Designing a minibinder against a putative glycosyl transferase

The target is a putative glycosyl transferase from Enterobacteriaceae, possibly a single domain of it.

Target sequence: MPSKLTNILAVGGNAVITAEAHTELGQLCETFPGIAVCVEPESVEALVAGIRQALLLPKHNTVAREYAERTLDKENVLRQFINDIRG

Starting binder: GEERIVRKTAKFVLKQLRKRGDDDLRNFMRELRRILRDARRGDSKGLWKDLMRLLNKIIRHFRRRAHHNFENFEMFEFFRDLLRELQKIQ

A model of the two together, with the target as the first chain:
Amino acid sequence: MPSKLTNILAVGGNAVITAEAHTELGQLCETFPGIAVCVEPESVEALVAGIRQALLLPKHNTVAREYAERTLDKENVLRQFINDIRG
Amino acid sequence: GEERIVRKTAKFVLKQLRKRGDDDLRNFMRELRRILRDARRGDSKGLWKDLMRLLNKIIRHFRRRAHHNFENFEMFEFFRDLLRELQKIQ
């Protein structure tokens, strides 16, 4: 997961994600409905519509924030472990 | 060195898998206990490679079961990230 995307989700942002269904980001969109505005790649029309949709959505995306919080918790656990084995 | 990292990593992964209580994970946990035992005996040759291979199997297990299952998707992400971090240490 890109860290910039995780930060947007953590503040409850409505990110616009372009991804094919078989990719990890596509799976994210399918697994957590409402997490982001997910649009097909390589379509200017889909991207423009997705951006407009994201701008009109409420500023507090609860699905995004909750996913990001769980993700950040796991990242902290992993960081602590990696620091322990390095140090 | 490498023996310590293998030992600590096998324990860490075992801990994460035990939280699930999933019978499907029993074979992975058995393999992890074997790697841990061999690492404690000082037999470090090939153990890193065995651990990386087993982690890939664990990652594939959760990836295949991640569709519409957020807990499995998050476990997939966690072990994928762990593998990436471990590869940086080598």
């Amino acid at each position: 997961m890109p860290s910039k995307l995780t930060n947007i989700l953590a503040v409850g942002g409505n990110a616009v994600i372009t991804a094919e269904a078989h990719t990890e980001l596509g799976q994210l969109c399918e697994t957590f409905p409402g997490i982001a505005v997910c649009v097909e790649p390589e379509s200017v029309e889909a991207l423009v519509a997705g951006i407009r949709q994201a701008l009109l959505l409420p500023k507090h995306n609860t699905v995004a924030r909750e996913y990001a919080e769980r993700t950040l918790d796991k990242e902290n656990v992993l960081r602590q472990f990696i620091n322990d084995i390095r140090g | 060195g490498e023996e310590r990292i293998v030992r600590k990593t096998a324990k860490f992964v075992l801990k994460q898998l035990r939280k699930r209580g999933d019978d499907d994970l029993r074979n992975f946990m058995r393999e992890l206990r074997r790697i841990l035992r061999d690492a404690r005996r000082g037999d470090s040759k090939g153990l890193w490679k065995d651990l990386m291979r087993l982690l890939n199997k664990i990652i594939r297990h959760f990836r295949r079961r991640a569709h519409h299952n957020f807990e499995n998707f998050e476990m997939f992400e966690f072990f994928r990230d762990l593998l990436r971090e471990l590869q940086k240490i080598q």

Every structure and every verdict on binding here is computed, and none is measured.

1. What happens with Lys8→Arg + Phe76→Leu? In the starting binder, our first baseline, Lys8 in helix 1 forms a salt bridge with target Asp84 and rests on Ile85, while Phe76 in helix 4 lies against target Glu24. The variant ranks worse and is dropped. Arg8 still touches Ile85 but loses the salt bridge, and Leu76 makes no lasting contact. Binder Glu77 also ends up near the similarly charged Glu24. Poorer charge pairing may be the cause, but either substitution could be responsible.

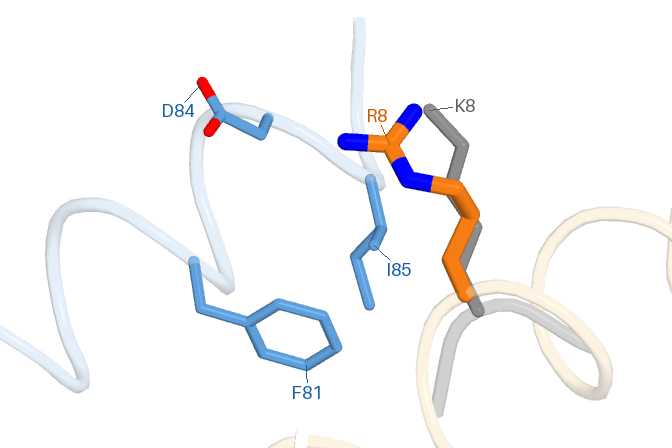
Lys8→Arg beside target Phe81, Asp84 and Ile85, with the old side chain gray, the new one orange and target residues blue. These views use one predicted model apiece and draw its polar contacts as dashes; the discussion ignores those that don't recur across predictions.

2. How does Phe70→Thr + Phe73→Tyr fare? Both rings sit in helix 4 and touch target Phe32, and Phe73 also covers target Gln27, Leu28 and Thr31. Predicted affinity increases, and this becomes the baseline. Thr70 meets both Thr31 and Phe32, while Tyr73 keeps the old ring's contacts and adds a hydrogen bond to the backbone of target Glu24. The smaller threonine may fit better, or the tyrosine hydroxyl may help; this variant cannot separate the two.

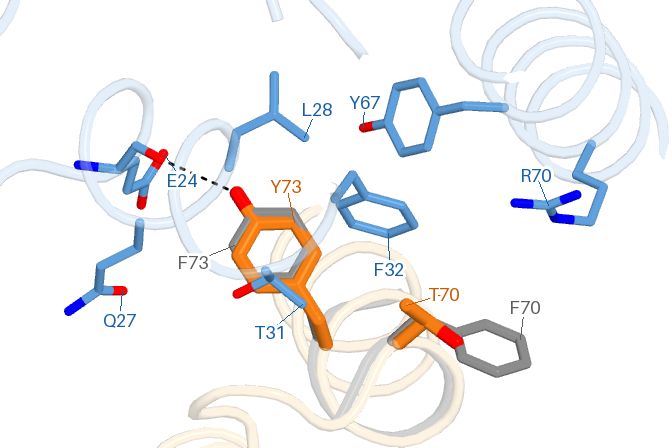
Phe70→Thr + Phe73→Tyr with target Glu24, Gln27, Leu28, Thr31 and Phe32.

3. What does Arg80→Lys do in helix 4, where the arginine leans on target Glu24 and pairs with its charge? Predicted binding is unchanged, so Arg80 stays. Lysine gives up the packing but preserves the salt bridge, suggesting that either positive side chain can serve here.

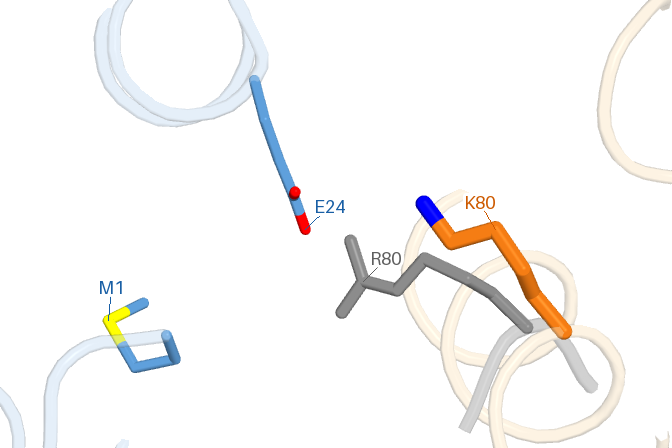
Arg80→Lys near target Met1 and Glu24.

4. What follows from Tyr73→His + Glu77→Asn? Binder Tyr73 spans the target patch from Glu24 to Phe32, and Glu77, a helical turn away, hydrogen-bonds to target Tyr67. The variant comes out far behind in the prediction and is discarded. His73 touches Phe32 and bonds to Tyr67 but leaves the rest of the patch, while the shorter, uncharged Asn77 only grazes Glu24 and Tyr67. Either loss could matter on this evidence.

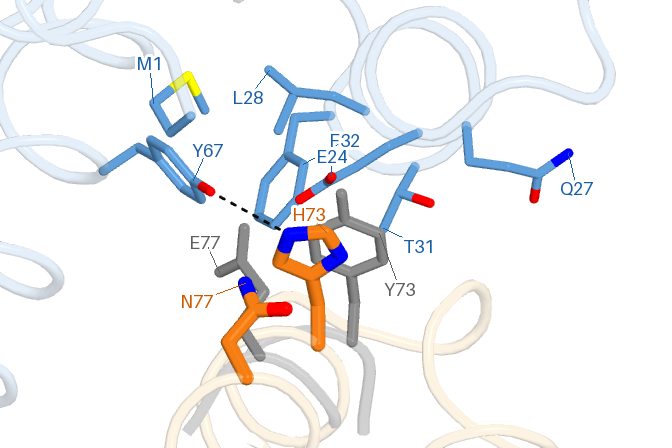
Tyr73→His + Glu77→Asn among target Glu24, Leu28, Phe32 and Tyr67.

5. How does the design respond to Asp81→Gln, at a helix 4 position that just brushes target Leu78? It ranks about the same, and Asp81 is retained. The longer glutamine does settle against Leu78, but the added contact brings no evident benefit, perhaps because a polar amide gains little from a hydrophobic neighbor.

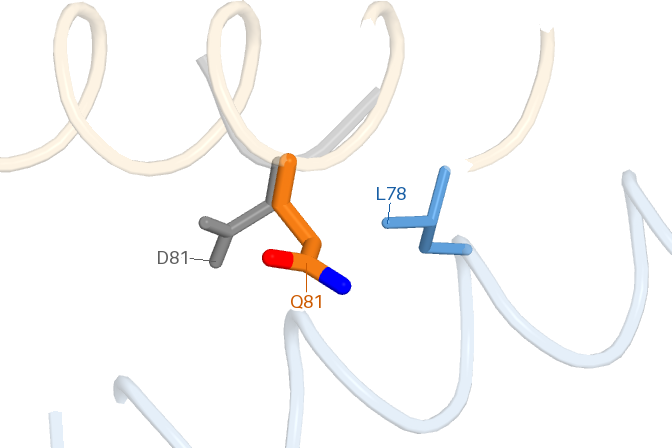
Asp81→Gln beside target Leu78.

6. Where does Thr70→Ile + Glu77→Lys land, given that Thr70 touches target Thr31 and Phe32, and Glu77 bonds to target Tyr67? Predicted binding is sharply reduced, and the baseline stands. Ile70 keeps only Phe32, and Lys77 loses the hydrogen bond and hardly reaches target Glu24 despite their opposite charges. Both variants replacing Glu77 have now fallen far behind, which casts suspicion on that position, though neither changes it alone.

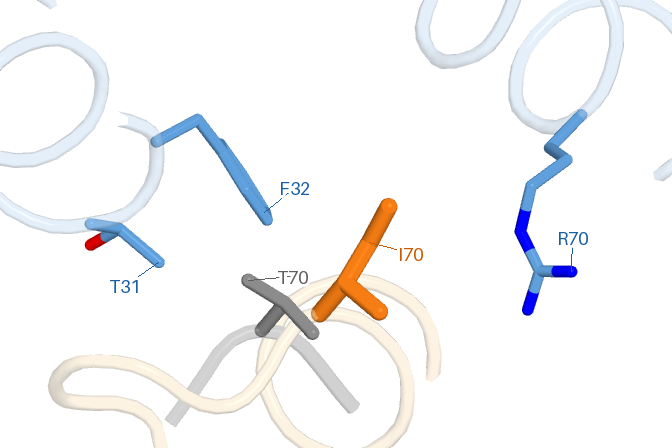
Thr70→Ile with target Thr31, Phe32 and Arg70.

7. What is the effect of Tyr73→Leu? The tyrosine bonds to the target's Glu24 backbone and lies across Gln27, Leu28, Thr31 and Phe32. The variant scores below the baseline and is set aside. Leu73 loses all those contacts and rests on target Tyr67 instead, while binder Thr70 and Glu71 pick up target Arg70. Hydrophobicity alone seems insufficient, as a branched side chain may not cover this patch the way a flat ring does.

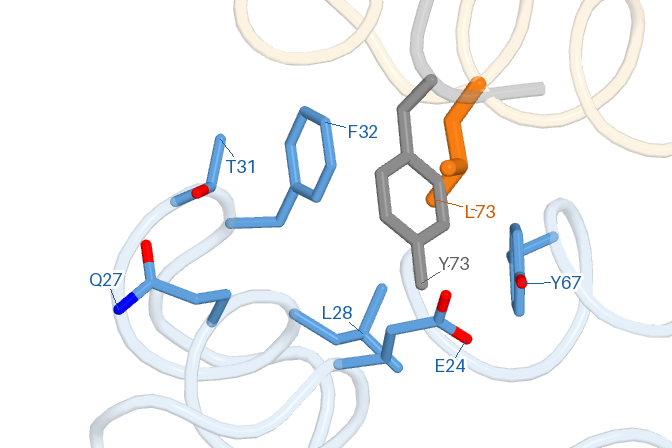
Tyr73→Leu among target Gln27, Leu28, Thr31, Phe32 and Tyr67.

8. And what of Tyr73→His alone, on that same patch? The prediction puts it level with the baseline, which keeps Tyr73. Histidine lacks the backbone bond but holds target Gln27, Leu28 and Phe32, and binder His67 and His68 gain hydrogen bonds to target Glu30 and Thr31, respectively. A smaller aromatic ring apparently suffices. This points to Glu77→Asn as the damaging substitution in variant 4, at least alongside His73.

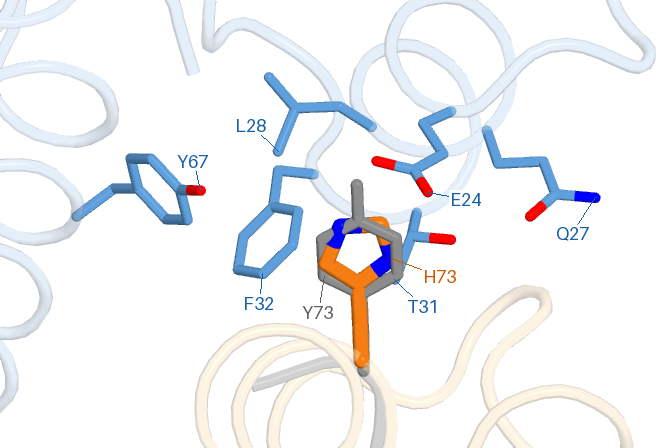
Tyr73→His with target Gln27, Leu28, Thr31 and Phe32.

9. What comes of His68→Arg in helix 3, where the histidine touches target Glu30 and hydrogen-bonds to its backbone? Predicted affinity holds steady, and the substitution is not adopted. Arg68 merely skims target Glu30 and Thr31, so the histidine's contacts probably contribute little.

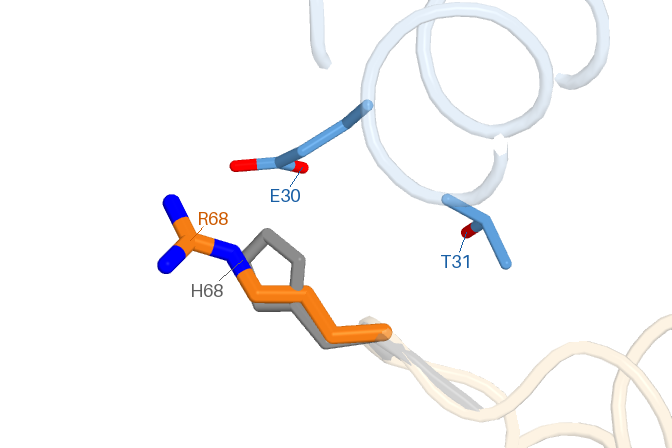
His68→Arg near target Glu30 and Thr31.

10. How does Phe78→Gln compare, replacing a helix 4 ring that lies against target Lys74? It ranks neither better nor worse, leaving the baseline as it is. Gln78 has no persistent target contact, though binder Arg4 and Glu85 gain packing elsewhere. The large hydrophobic ring appears dispensable at this position.

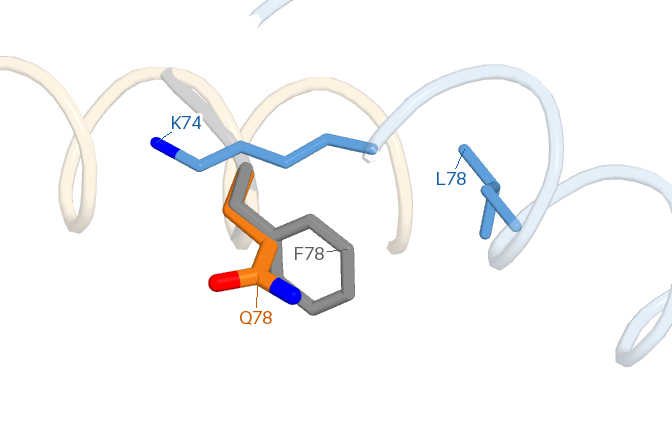
Phe78→Gln beside target Lys74 and Leu78.

11. What results from His68→Gln + Tyr73→Phe? Each old residue hydrogen-bonds to the target backbone, His68 at Glu30 and Tyr73 at Glu24. Predicted binding is essentially unchanged, and neither substitution is kept. Both bonds disappear, but Phe73 still covers target Gln27, Leu28, Thr31 and Phe32. The ring thus seems to matter more than its hydroxyl, hinting that Thr70 contributes to the gain in variant 2.

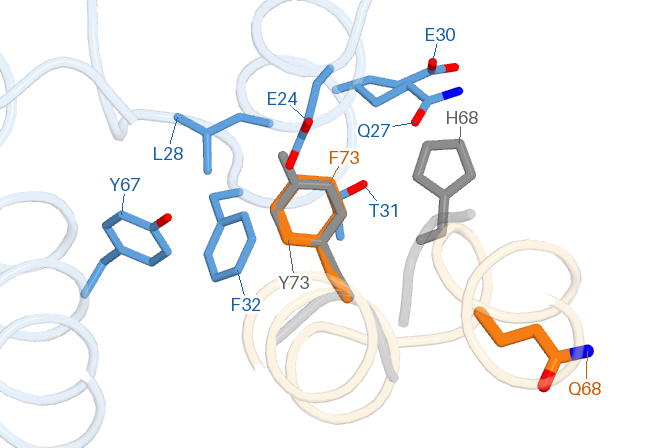
His68→Gln + Tyr73→Phe with target Glu24, Leu28, Glu30, Thr31 and Phe32.

12. What does Glu85→Phe bring to the far end of helix 4, where the glutamate rests on target Ile82? Predicted affinity decreases, so Glu85 remains. The ring reaches both Ile82 and Ile85 on the target, but binder Ile89 loses its hold on target Ile85 and Arg86. A bulky side chain may win its contacts at a neighbor's expense.

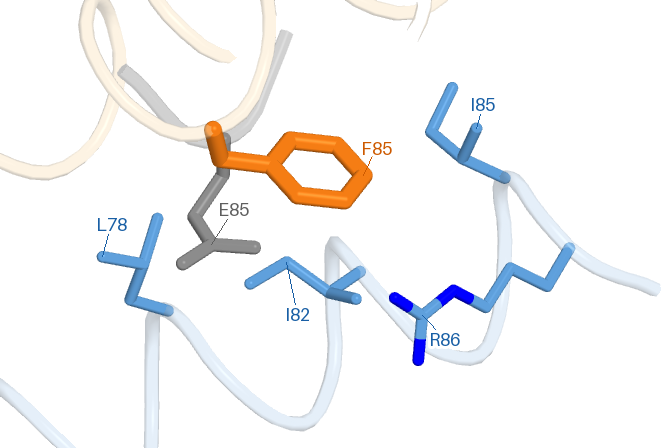
Glu85→Phe among target Leu78, Ile82, Ile85 and Arg86.

13. How does Glu74→Val turn out? This helix 4 glutamate forms salt bridges with target Arg70 and Lys74, has a backbone hydrogen bond with Lys74, and touches target Phe32, Tyr67 and Arg70. The variant comes out ahead in the prediction and becomes the baseline. Val74 nestles against Tyr67, Arg70 and Lys74, and binder Gln16 gains a hydrogen bond to Lys74. Binder Thr70 and Glu71 find new packing, although Tyr73 loses its bond to target Glu24. Arginine and lysine have long hydrocarbon stems, and covering these may be worth more than salt bridges that compete with water.

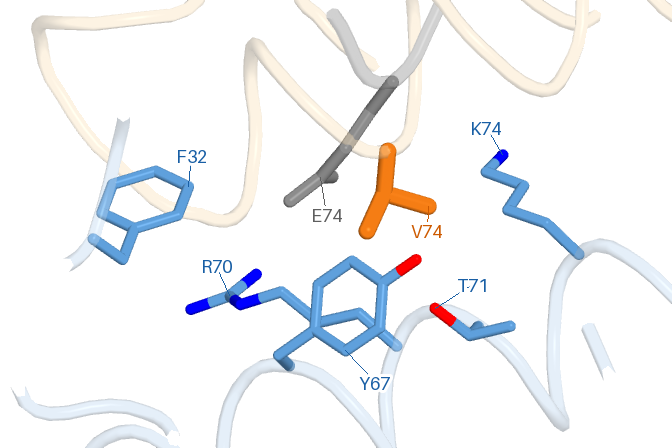
Glu74→Val with target Phe32, Tyr67, Arg70 and Lys74.

14. What happens with Glu77→Gln, where the glutamate both touches and hydrogen-bonds to target Tyr67? The variant scores far below the baseline, and Glu77 stays. Glutamine still bonds to Tyr67 and adds a bond to target Glu24. However, binder Arg84 loses its salt bridge to Glu24, and Tyr73 its bond to the backbone of target Leu28. Since the two side chains are similar in size, the negative charge probably matters, consistent with the asparagine and lysine variants.

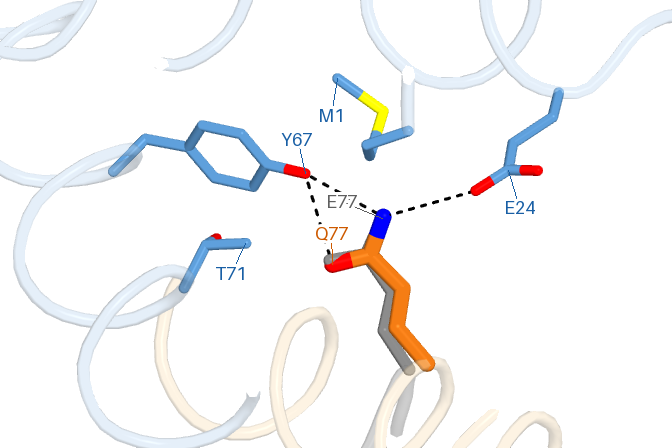
Glu77→Gln near target Glu24, Tyr67 and Thr71.

15. Where does Phe78→Lys rank, with the ring now touching target Lys74, Val77 and Leu78? Predicted binding is improved, making this the new baseline. Lys78 lies along Lys74 and Leu78, while binder Glu77 and Asp81 gain salt bridges to Lys74 and Gln16 loses its bond there. Simply removing the ring makes no difference in the glutamine variant, so lysine may help by retaining some packing while letting the target's charge reach the binder's acids.

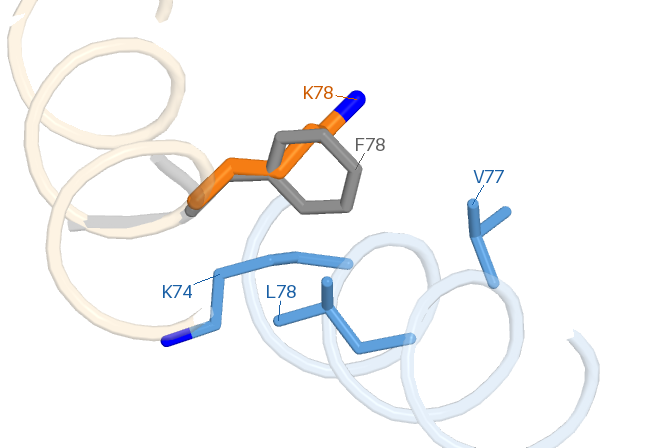
Phe78→Lys beside target Lys74, Val77 and Leu78.

16. What about Glu85→Val, at the position resting on target Ile82? The ranking hardly moves, and the baseline keeps glutamate. Valine maintains the same contact. Taken with the phenylalanine result, this suggests that the position needs no charge but is sensitive to bulk.

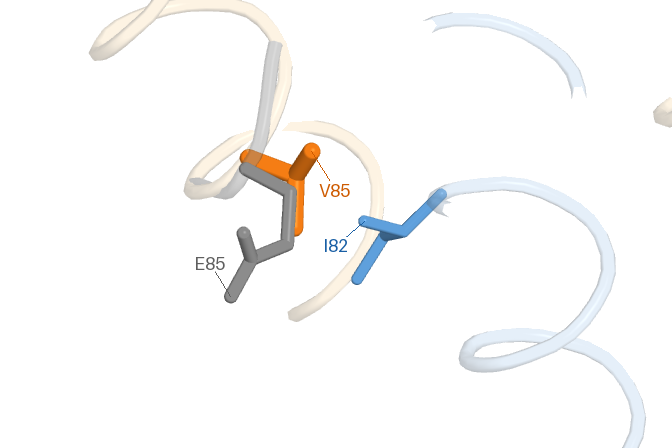
Glu85→Val beside target Ile82.

17. How does Leu86→Ala fare, at a helix 4 position with no consistent target contact? Predicted affinity decreases steeply, and Leu86 is retained. Alanine makes no consistent contact either, so the interface contacts do not explain the result. The leucine may support the binder's own helical packing.

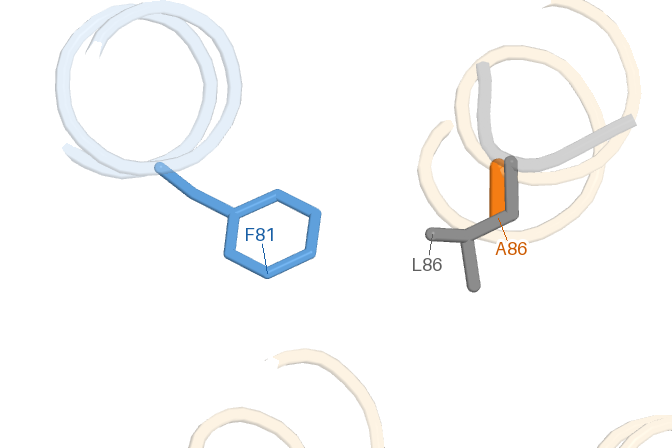
Leu86→Ala near target Phe81.

18. What follows from Phe12→Trp + His67→Met? Phe12 in helix 1 sits on target Val77, Leu78 and Phe81, while His67 in helix 3 lightly brushes target Thr31 and Phe32. The variant ranks far worse and is dropped. Trp12 keeps the same partners and Met67 settles on Thr31, but binder Lys78 loses target Leu78, and Thr70 its hydrogen bond to target Arg70. The larger ring may crowd the hydrophobic patch, though the methionine could also be responsible.

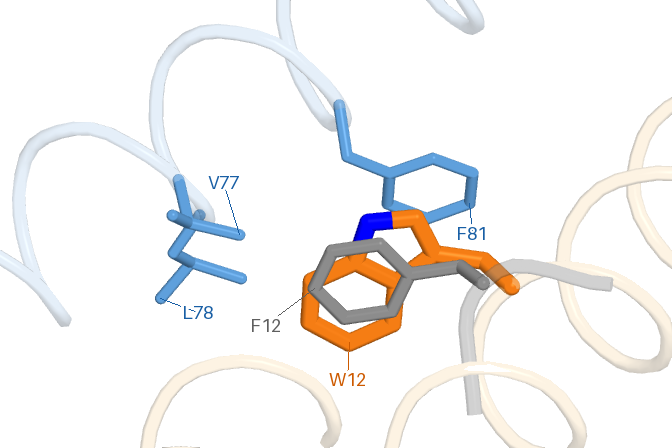
Phe12→Trp with target Val77, Leu78 and Phe81.

19. What does Arg4→Lys do in helix 1, where the arginine hydrogen-bonds to the target backbone at Asp84 and Ile85? Predicted binding is about the same, and Arg4 stays. Lysine forms no stable contact, suggesting that these bonds near the chain ends add little.

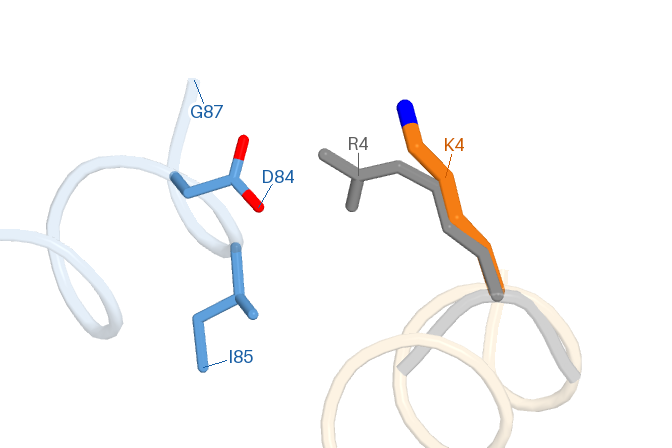
Arg4→Lys near target Asp84, Ile85 and Gly87.

The best design is variant 15, carrying Phe70→Thr + Phe73→Tyr + Glu74→Val + Phe78→Lys. It ranks far better than the start, and its interface is predicted with confidence.

Final binder: GEERIVRKTAKFVLKQLRKRGDDDLRNFMRELRRILRDARRGDSKGLWKDLMRLLNKIIRHFRRRAHHNTENYVMFEKFRDLLRELQKIQ

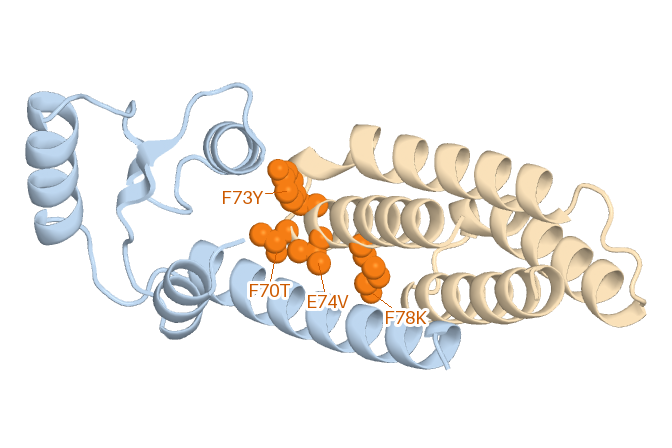
The final complex, with the target pale blue, the binder pale orange and side chains that differ from the start as orange spheres.

The predictions favor a binder whose helix 4 carries most of the interface. Position 73 prefers an aromatic ring over target Leu28, Thr31 and Phe32, with threonine a suitable neighbor at 70. At 74, a compact valine is favored over glutamate against target Tyr67, Arg70 and Lys74. Position 77 calls for glutamate, which bonds to target Tyr67 and joins binder Asp81 in pairing with target Lys74, an arrangement that appears with lysine at 78. Binder Arg80 and Arg84 supply positive charge opposite target Glu24.

The target's hydrophobic patch of Val77, Leu78 and Phe81 is covered by binder Phe12, Leu82 and Thr9, though none of these is varied alone. The predictions argue against neutralizing Glu77, placing leucine at 73 or phenylalanine at 85, trimming Leu86 to alanine, and combining Trp12 with Met67. They are largely indifferent to the peripheral hydrogen bonds from binder positions 4 and 68.